Designing an antibody Fv against a bacterial nucleotidyltransferase domain

A loop phenylalanine, flanked by a lysine and a serine, marks one side of this site on a bacterial polymerase beta nucleotidyltransferase domain-containing protein. The site also includes hydrophobic helix faces and strands bearing aspartates.

Target: MKLLSVNEREKILKDELSRIIDIIKNEYRPDKIILFGSLASGRIHEWSDVDLLIVKNTEKRPVDRIMEICRLVHPKVGIDLFVYTPAEYEILVKEKFSLIMDILSKGRVLYEKRN

Starting design: VH: QVQLVQSGAEVKKPGASVKVSCKASGYTFTESGISWVRQAPGQGLEWMGVIYNDGSAEYAQKLQGRVTMTTDTSTSTAYMELRSLRSDDTAVYYCARTFPDIMNVWGQGTTVTVSS VL: DIQMTQSPSSLSASVGDRVTITCRASEDVLNFLSWYQQKPGKAPKLLIYARRSRQTGVPSRFSGSGSGTDFTLTISSLQPEDFATYYCQQEFPDYTFGQGTKLEIK

Folding the sequences together gives this model.
């Protein structure tokens, strides 16, 4: 019986994250990418996924934003994506939605577009 | 605080129409959508549709052609009109603030009874 | 159309019990999965959104898990106020609810 070690899972997830971030930065071109979850905390376990919050101005519905990114990226691991416009992101923070508050407290900004 | 207050109970005959109102307060009305969900007696929840802040709407396929959802931004009120009523349209009708696609605050419900 | 199937349809349990309710989608619904609690004569109340995020004010004994097509709501230690009907809902593509799970006191 073969087990996938935490170190093996960590390498797979980090390699995939690097690939995904490059594609998202260059092809989707968001304002911000925030890593959260186990990869951000460092508490990686056998079932850990890639967890990303992305801020991007768009007219698409939330589900279609995720589908657009998935079509660009074609993820090889489990992925959890949240894509909000800057206006939506501001409202979620103002109203203290639990998802956003957790991400802001425990997440790590991987990319932020500078003007 | 976010609050949705719905119009009162209605009794209708088959073939009539009903229009239920949902007045919002405690948030900027134009920043969110309003979904409508109904529940027949003893049954589960059935999503009917959503009207977004840009005035566009999406309807459940089985209700397409019988339902119209509108808003009046000057009064922060959403409306749901169901036409050609049948006895199986008897239900409690709820509105819910939808942001971005999450129904996070619900109205108290409006009972609509369709009987001959 | 996506079918949302909850298990069990009804359940009897005692205060202090751990309860698990499952929801299966006929297709991958990504993270667009919510859980609602409804007490008799009341509007539904959002418990969990984005498959595992607790709505503000929801006690930590409620947790959501799962991904893709298989999702679970867990109540780690039942309280008297938790006896209600629970619904899952997917928000992609058509906002379908599960049929509900009625949780009754034993």
């Amino acid at each position: 019986m073969k087990l996938l070690s935490v170190n093996e899972r960590e390498k797979i997830l980090k390699d995939e994250l690097s690939r995904i971030i490059d594609i998202i930065k260059n092809e989707y071109r968001p304002d911000k990418i925030i890593l959260f979850g186990s990869l951000a905390s460092g508490r990686i376990h056998e079932w850990s996924d890639v967890d990303l919050l992305i801020v991007k101005n768009t007219e698409k519905r939330p589900v279609d934003r995720i589908m657009e990114i998935c079509r660009l990226v074609h993820p090889k691991v489990g992925i959890d994506l949240f894509v909000y416009t800057p206006a939506e992101y501001e409202i979620l923070v103002k109203e203290k939605f639990s998802l956003i508050m957790d991400i802001l407290s425990k997440g790590r900004v991987l990319y932020e577009k500078r003007n | 605080q976010v609050q949705l207050v719905q119009s009162g109970a209605e009794v209708k005959k088959p073939g009539a129409s009903v229009k239920v109102s949902c007045k919002a307060s405690g948030y900027t009305f134009t920043e969110s959508g309003i979904s409508w969900v109904r529940q027949a007696p003893g049954q589960g929840l059935e999503w009917m549709g959503v009207i977004y802040n840009d005035g566009s709407a999406e309807y459940a396929q089985k209700l397409q052609g019988r339902v119209t959802m509108t808003t009046d931004t000057s009064t922060s009120t959403a409306y749901m009109e169901l036409r050609s009523l049948r006895s199986d349209d008897t239900a409690v009708y709820y509105c819910a603030r939808t942001f971005p696609d999450i129904m996070n605050v619900w109205g108290q419900g409006t009972t609509v009874t369709v009987s001959s | 159309d996506i079918q949302m199937t909850q298990s069990p349809s009804s359940l009897s349990a005692s205060v202090g019990d751990r309860v698990t309710i499952t929801c299966r989608a006929s297709e991958d619904v990504l993270n667009f999965l919510s859980w609602y609690q409804q007490k008799p004569g009341k509007a539904p109340k959002l418990l969990i959104y984005a498959r595992r995020s607790r709505q503000t004010g929801v006690p930590s004994r409620f947790s959501g898990s799962g991904s893709g097509t298989d999702f679970t709501l867990t109540i780690s230690s039942l309280q008297p106020e938790d006896f209600a009907t629970y619904y899952c809902q997917q928000e992609f593509p058509d906002y379908t609810f599960g049929q509900g799970t009625k949780l009754e006191i034993k």

All structures and binding changes here are computed predictions, not measurements. Numbering is sequential along each chain, and each step builds on the baseline, the best design so far.

1. What does light-chain S53Y/D94L do? It is predicted to boost binding and becomes the baseline. Tyrosine rests against target L99, which serine only grazed, and heavy-chain P100 gains contact with target L92. Light-chain position 94 has no steady partner either way, but neither swap can be credited alone.

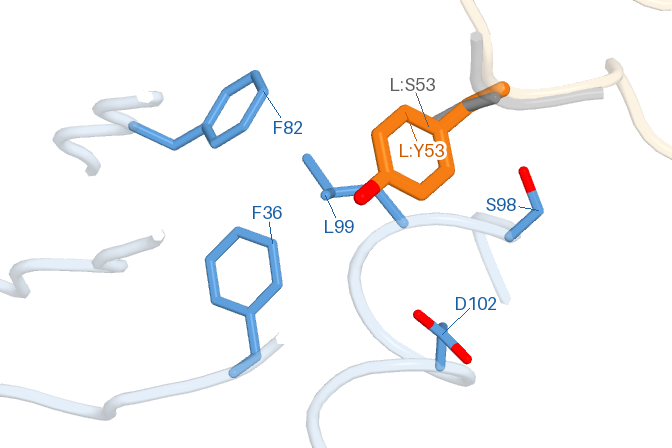
Light-chain S53Y near target S98 and L99, with the old side chain gray, the new one orange and target residues blue. The close-ups each come from a single predicted structure, whose polar contacts are dashed; a bond that most other predictions lack is treated as absent in the text.

2. How does heavy-chain Y52F fare with light-chain R52H? Computed binding hardly moves, so the baseline stays. Phenylalanine preserves the packing against target R61, while histidine gives up salt bridges to target D51 and D80. Those bridges may be dispensable, or offset by new polar bonds from heavy-chain D54 and S56 to target R61.

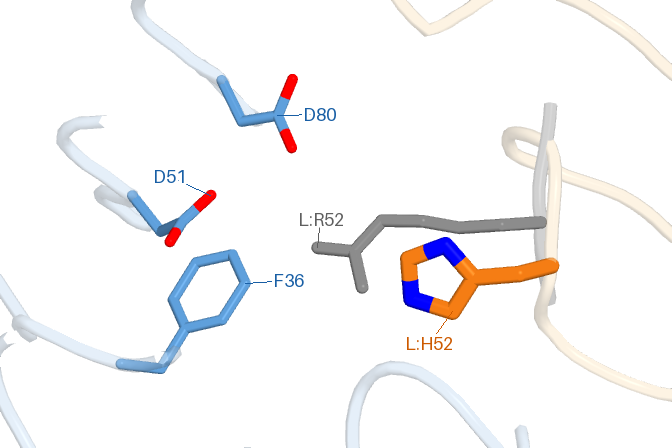
Light-chain R52H beside target D51 and D80.

3. What if heavy-chain D101L accompanies light-chain Y49R? Computed binding goes down sharply. Leucine touches target P62 as aspartate did. Arginine hydrogen-bonds to target Y84, abandoning tyrosine's packing against target F97 and L99 and its hydrogen bonds to S98 and L99. Losing that grip on the loop is the likelier cause.

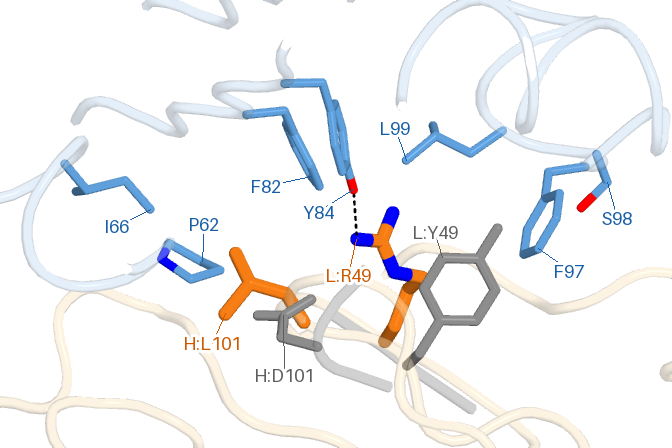
Light-chain Y49R and heavy-chain D101L among target P62, Y84, S98 and L99.

4. What comes of light-chain Y49P/R52Y? The pair is expected to reduce affinity greatly. Neither new residue holds the target, so both the grip on target F97 to L99 and the bridges to D51 and D80 disappear. Proline lacks tyrosine's reach and hydroxyl, and may also strain the framework.

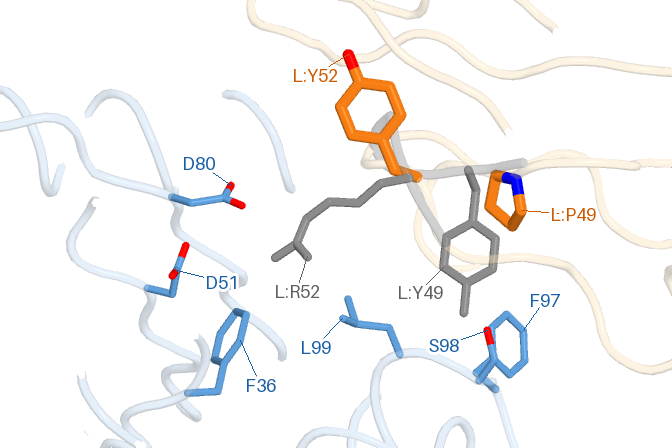
Light-chain Y49P/R52Y with target D51, D80, S98 and L99.

5. How do heavy-chain R97Y/I102F and light-chain Y53L combine? The predicted effect is strongly negative. Arginine's salt bridge to target E95 vanishes and the binder shifts, with the new phenylalanine skimming target Y84 and the leucine meeting F82. Light-chain Y49 also loses part of its hold. The missing charge could be responsible, though no swap is isolated.

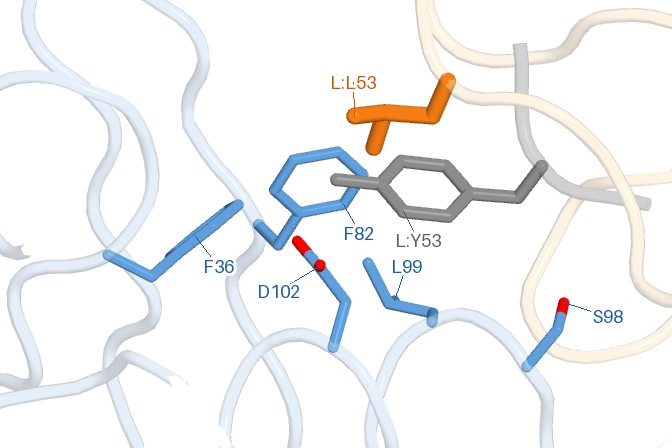
Light-chain Y53L near target F82 and L99.

6. What about heavy-chain G33S with light-chain R52N/Y53S? This variant is predicted to bind worse. The bridges to target D51 and D80 go, contact with L99 fades, and the heavy-chain serine finds no partner. Step 2 tolerated losing those bridges, so they may not be the whole explanation.

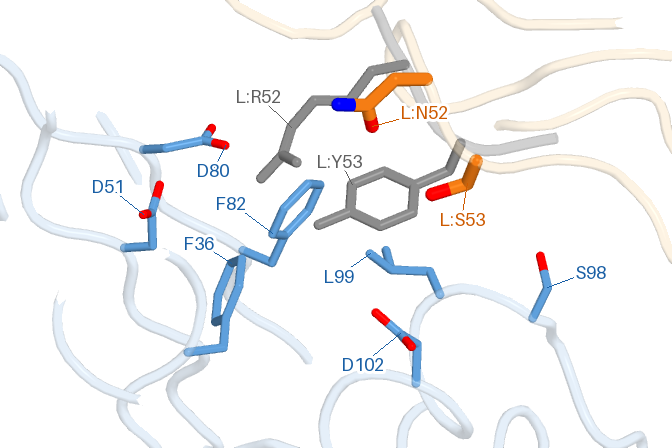
Light-chain R52N/Y53S alongside target D51, D80 and L99.

7. Where do heavy-chain Y52P and light-chain Y49V lead? They are predicted to diminish binding. Proline lets go of target R61, and valine makes none of tyrosine's contacts with target F97, S98 and L99. New packing of heavy-chain N104 against target F97 apparently cannot compensate.

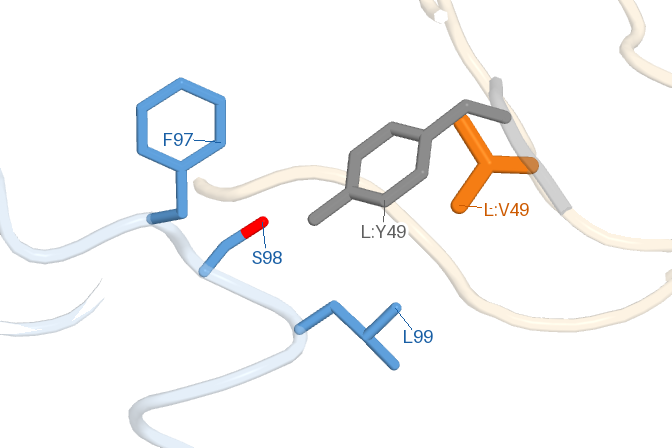
Light-chain Y49V by target F97, S98 and L99.

8. What follows from heavy-chain S32G plus light-chain Y53S? Predicted binding is about level, and the step 1 baseline remains. The heavy-chain position has no steady target contact, while the light-chain serine only brushes target S98 and L99. This suggests that the tyrosine added in step 1 is not essential.

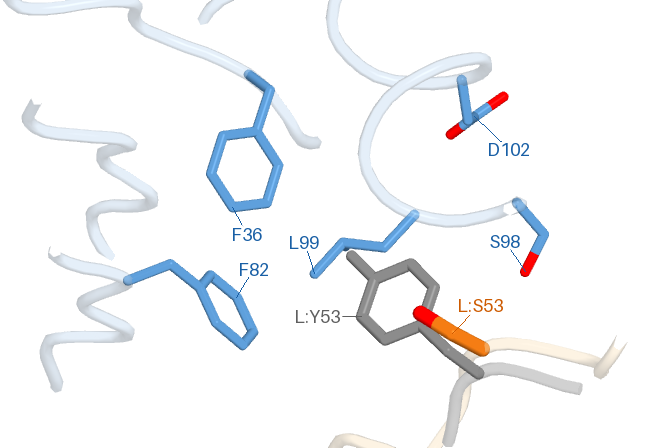
Light-chain Y53S next to target S98 and L99.

9. How does light-chain N31H/Y53S/F92M perform? Computed binding goes up, and all three swaps are kept. Histidine trades asparagine's hydrogen bond to target D80 for one to the L81 backbone, and lays its ring against F82. Serine now contacts target L99, methionine keeps V63 but releases M67, and light-chain L30 reaches target I66. A better fit across strand and helix may explain the gain.

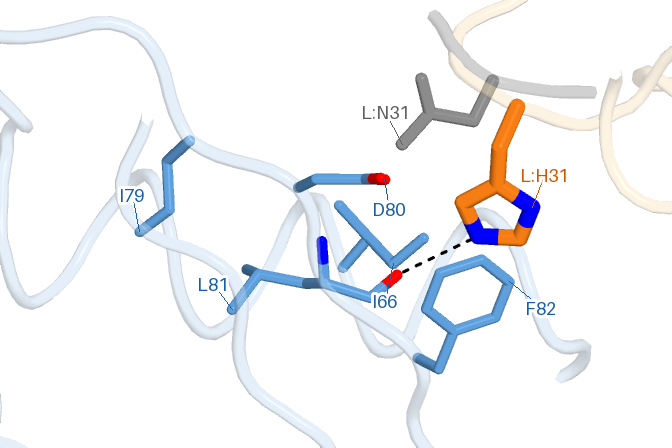
Light-chain N31H with target D80, L81 and F82.

10. What happens with light-chain V29I/E91Y? The predicted effect is positive, making this the baseline. Neither position steadily touches the target, before or after. Light-chain H31 gains a hydrogen bond to target D80 while some packing elsewhere is lost, so the contacts offer no clear explanation.

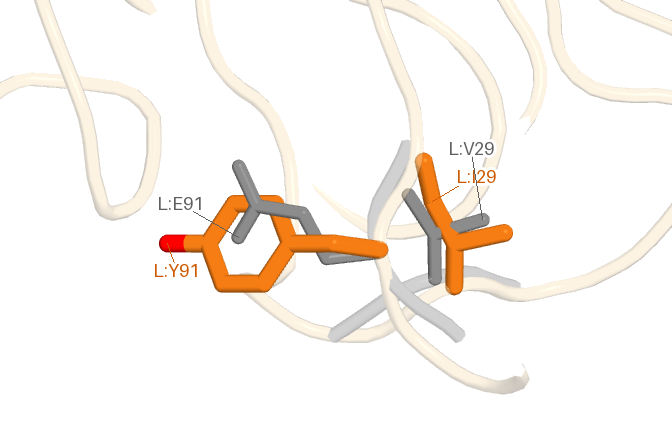
Light-chain V29I/E91Y, with no target residue close enough to draw.

11. What results from heavy-chain F99H with light-chain H31I/F32L? The design is predicted to bind far worse and cannot be placed reliably on the target. Previously, heavy-chain F99 nestled among target E88, I91, L92 and F97, light-chain F32 covered target P62, V63 and I66, and light-chain H31 engaged target D80 and F82. More polar or smaller replacements for the phenylalanines plausibly suit these mostly hydrophobic patches poorly.

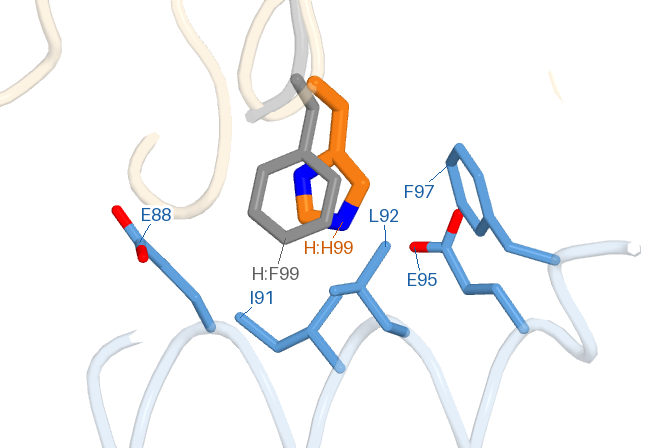
Heavy-chain F99H, laid onto the earlier design's pose, amid target E88, I91, L92 and F97.

12. And heavy-chain E31G with light-chain Y49D? These are expected to reduce affinity substantially. Glycine forfeits glutamate's contact with target I91 and its salt bridge to K94. Aspartate loses tyrosine's hold on target S98 and L99, probably because it is too short and has no ring. Either loss could contribute.

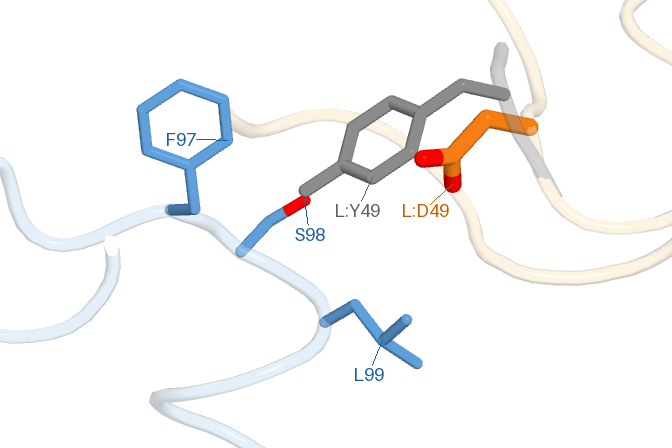
Light-chain Y49D near target F97, S98 and L99.

13. What do heavy-chain I102K and light-chain L30A bring? Computed binding goes down steeply, leaving no trustworthy model of the complex. Isoleucine had leaned on target F97, and leucine on target I66. Charging one hydrophobic contact while trimming the other presumably undermines the fit.

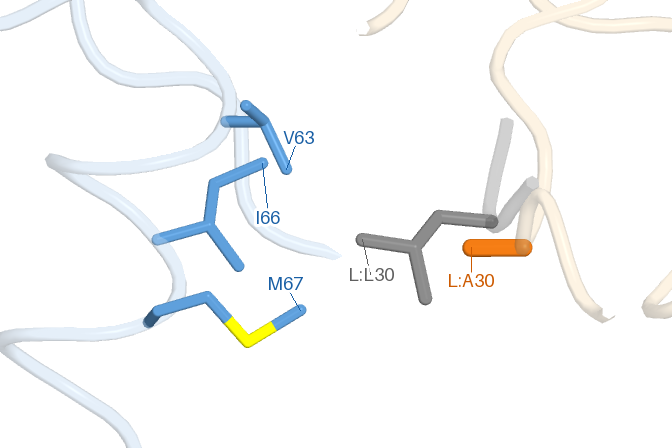
Light-chain L30A, overlaid on the earlier design's pose, by target V63, I66 and M67.

14. How does light-chain F32Y/R54W turn out? It is predicted to diminish binding markedly. Tyrosine retains the packing against target P62, V63 and I66 and adds a hydrogen bond to the P62 backbone, while tryptophan's backbone still bonds to target S98. The contacts do not explain the drop, though burying a hydroxyl or exchanging charge for bulk might be costly.

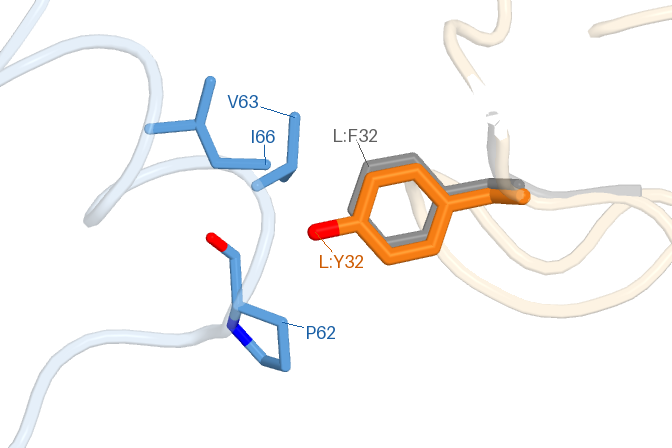
Light-chain F32Y beside target P62, V63 and I66.

15. What is the effect of heavy-chain I102Y/N104W? The variant is predicted to bind much worse. Both rings contact target F97, which isoleucine already touched and asparagine grazed, and tryptophan also meets E95. However, heavy-chain P100 leaves target E88, and light-chain H31 loses its bond to target D80, hinting that the added bulk unsettles the interface.

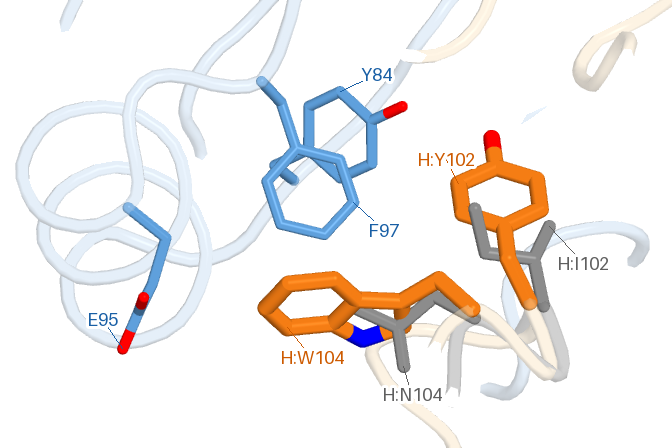
Heavy-chain I102Y/N104W with target Y84, E95 and F97.

16. What if heavy-chain N104V joins light-chain Q55Y/T56Q? The predicted effect is neutral, and the swaps are not kept. Valine and tyrosine replace glancing contacts with packing against target F97, while the new glutamine just skims E95. More contact around that ring seems to bring no net benefit.

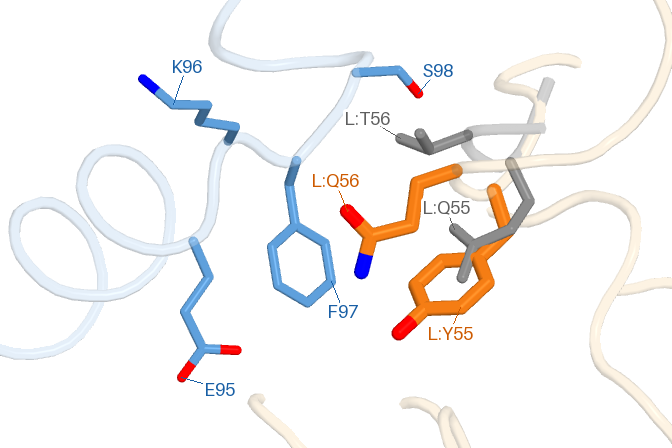
Light-chain Q55Y/T56Q near target E95, K96, F97 and S98.

17. What does light-chain H31N/M92F change? Restoring these starting residues is expected to reduce affinity sharply. Their partners remain target D80, F82 and V63, though light-chain L30 slips off target I66. That contact appeared in step 9, suggesting that histidine, methionine or both help seat the neighboring leucine.

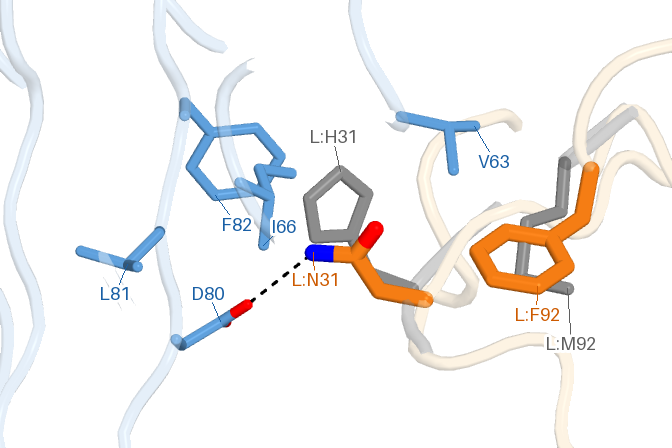
Light-chain H31N/M92F among target V63, I66, D80 and F82.

The best design is the step 10 baseline, predicted to bind far better than the start. It carries light-chain V29I/N31H/E91Y/F92M/D94L and an unchanged heavy chain.

Final design: VH: QVQLVQSGAEVKKPGASVKVSCKASGYTFTESGISWVRQAPGQGLEWMGVIYNDGSAEYAQKLQGRVTMTTDTSTSTAYMELRSLRSDDTAVYYCARTFPDIMNVWGQGTTVTVSS VL: DIQMTQSPSSLSASVGDRVTITCRASEDILHFLSWYQQKPGKAPKLLIYARRSRQTGVPSRFSGSGSGTDFTLTISSLQPEDFATYYCQQYMPLYTFGQGTKLEIK

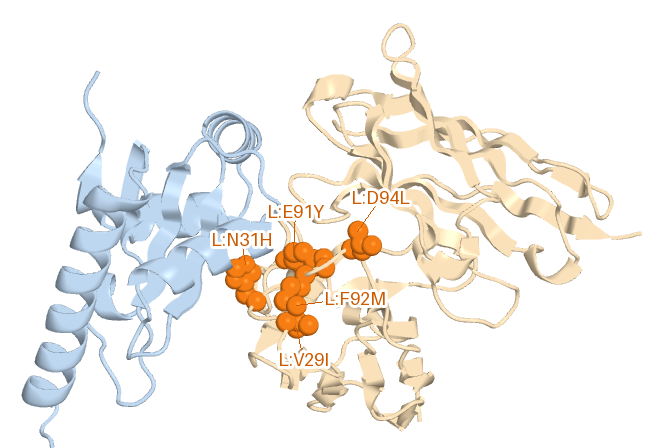
The final complex, with the target pale blue, the binder pale orange and side chains that differ from the start as orange spheres.

What does this target want from a binder? The predictions favor tyrosine at light-chain 49, offering a ring and hydrogen bonds to target S98 and L99. They favor hydrophobic heavy-chain F99, P100 and I102 around target L92 and F97, edged by salt bridges from heavy-chain R97 and E31 to target E95 and K94. Across the site, they prefer nonpolar light-chain L30, F32 and M92 over target V63 and I66, with light-chain H31 pairing a hydrogen bond to target D80 with packing against F82.

Because the swaps came in groups, these individual roles are inferred. The predictions argue against replacing light-chain Y49, shrinking the hydrophobic contacts or making them polar, placing large rings at both heavy-chain 102 and 104, or combining light-chain F32Y/R54W.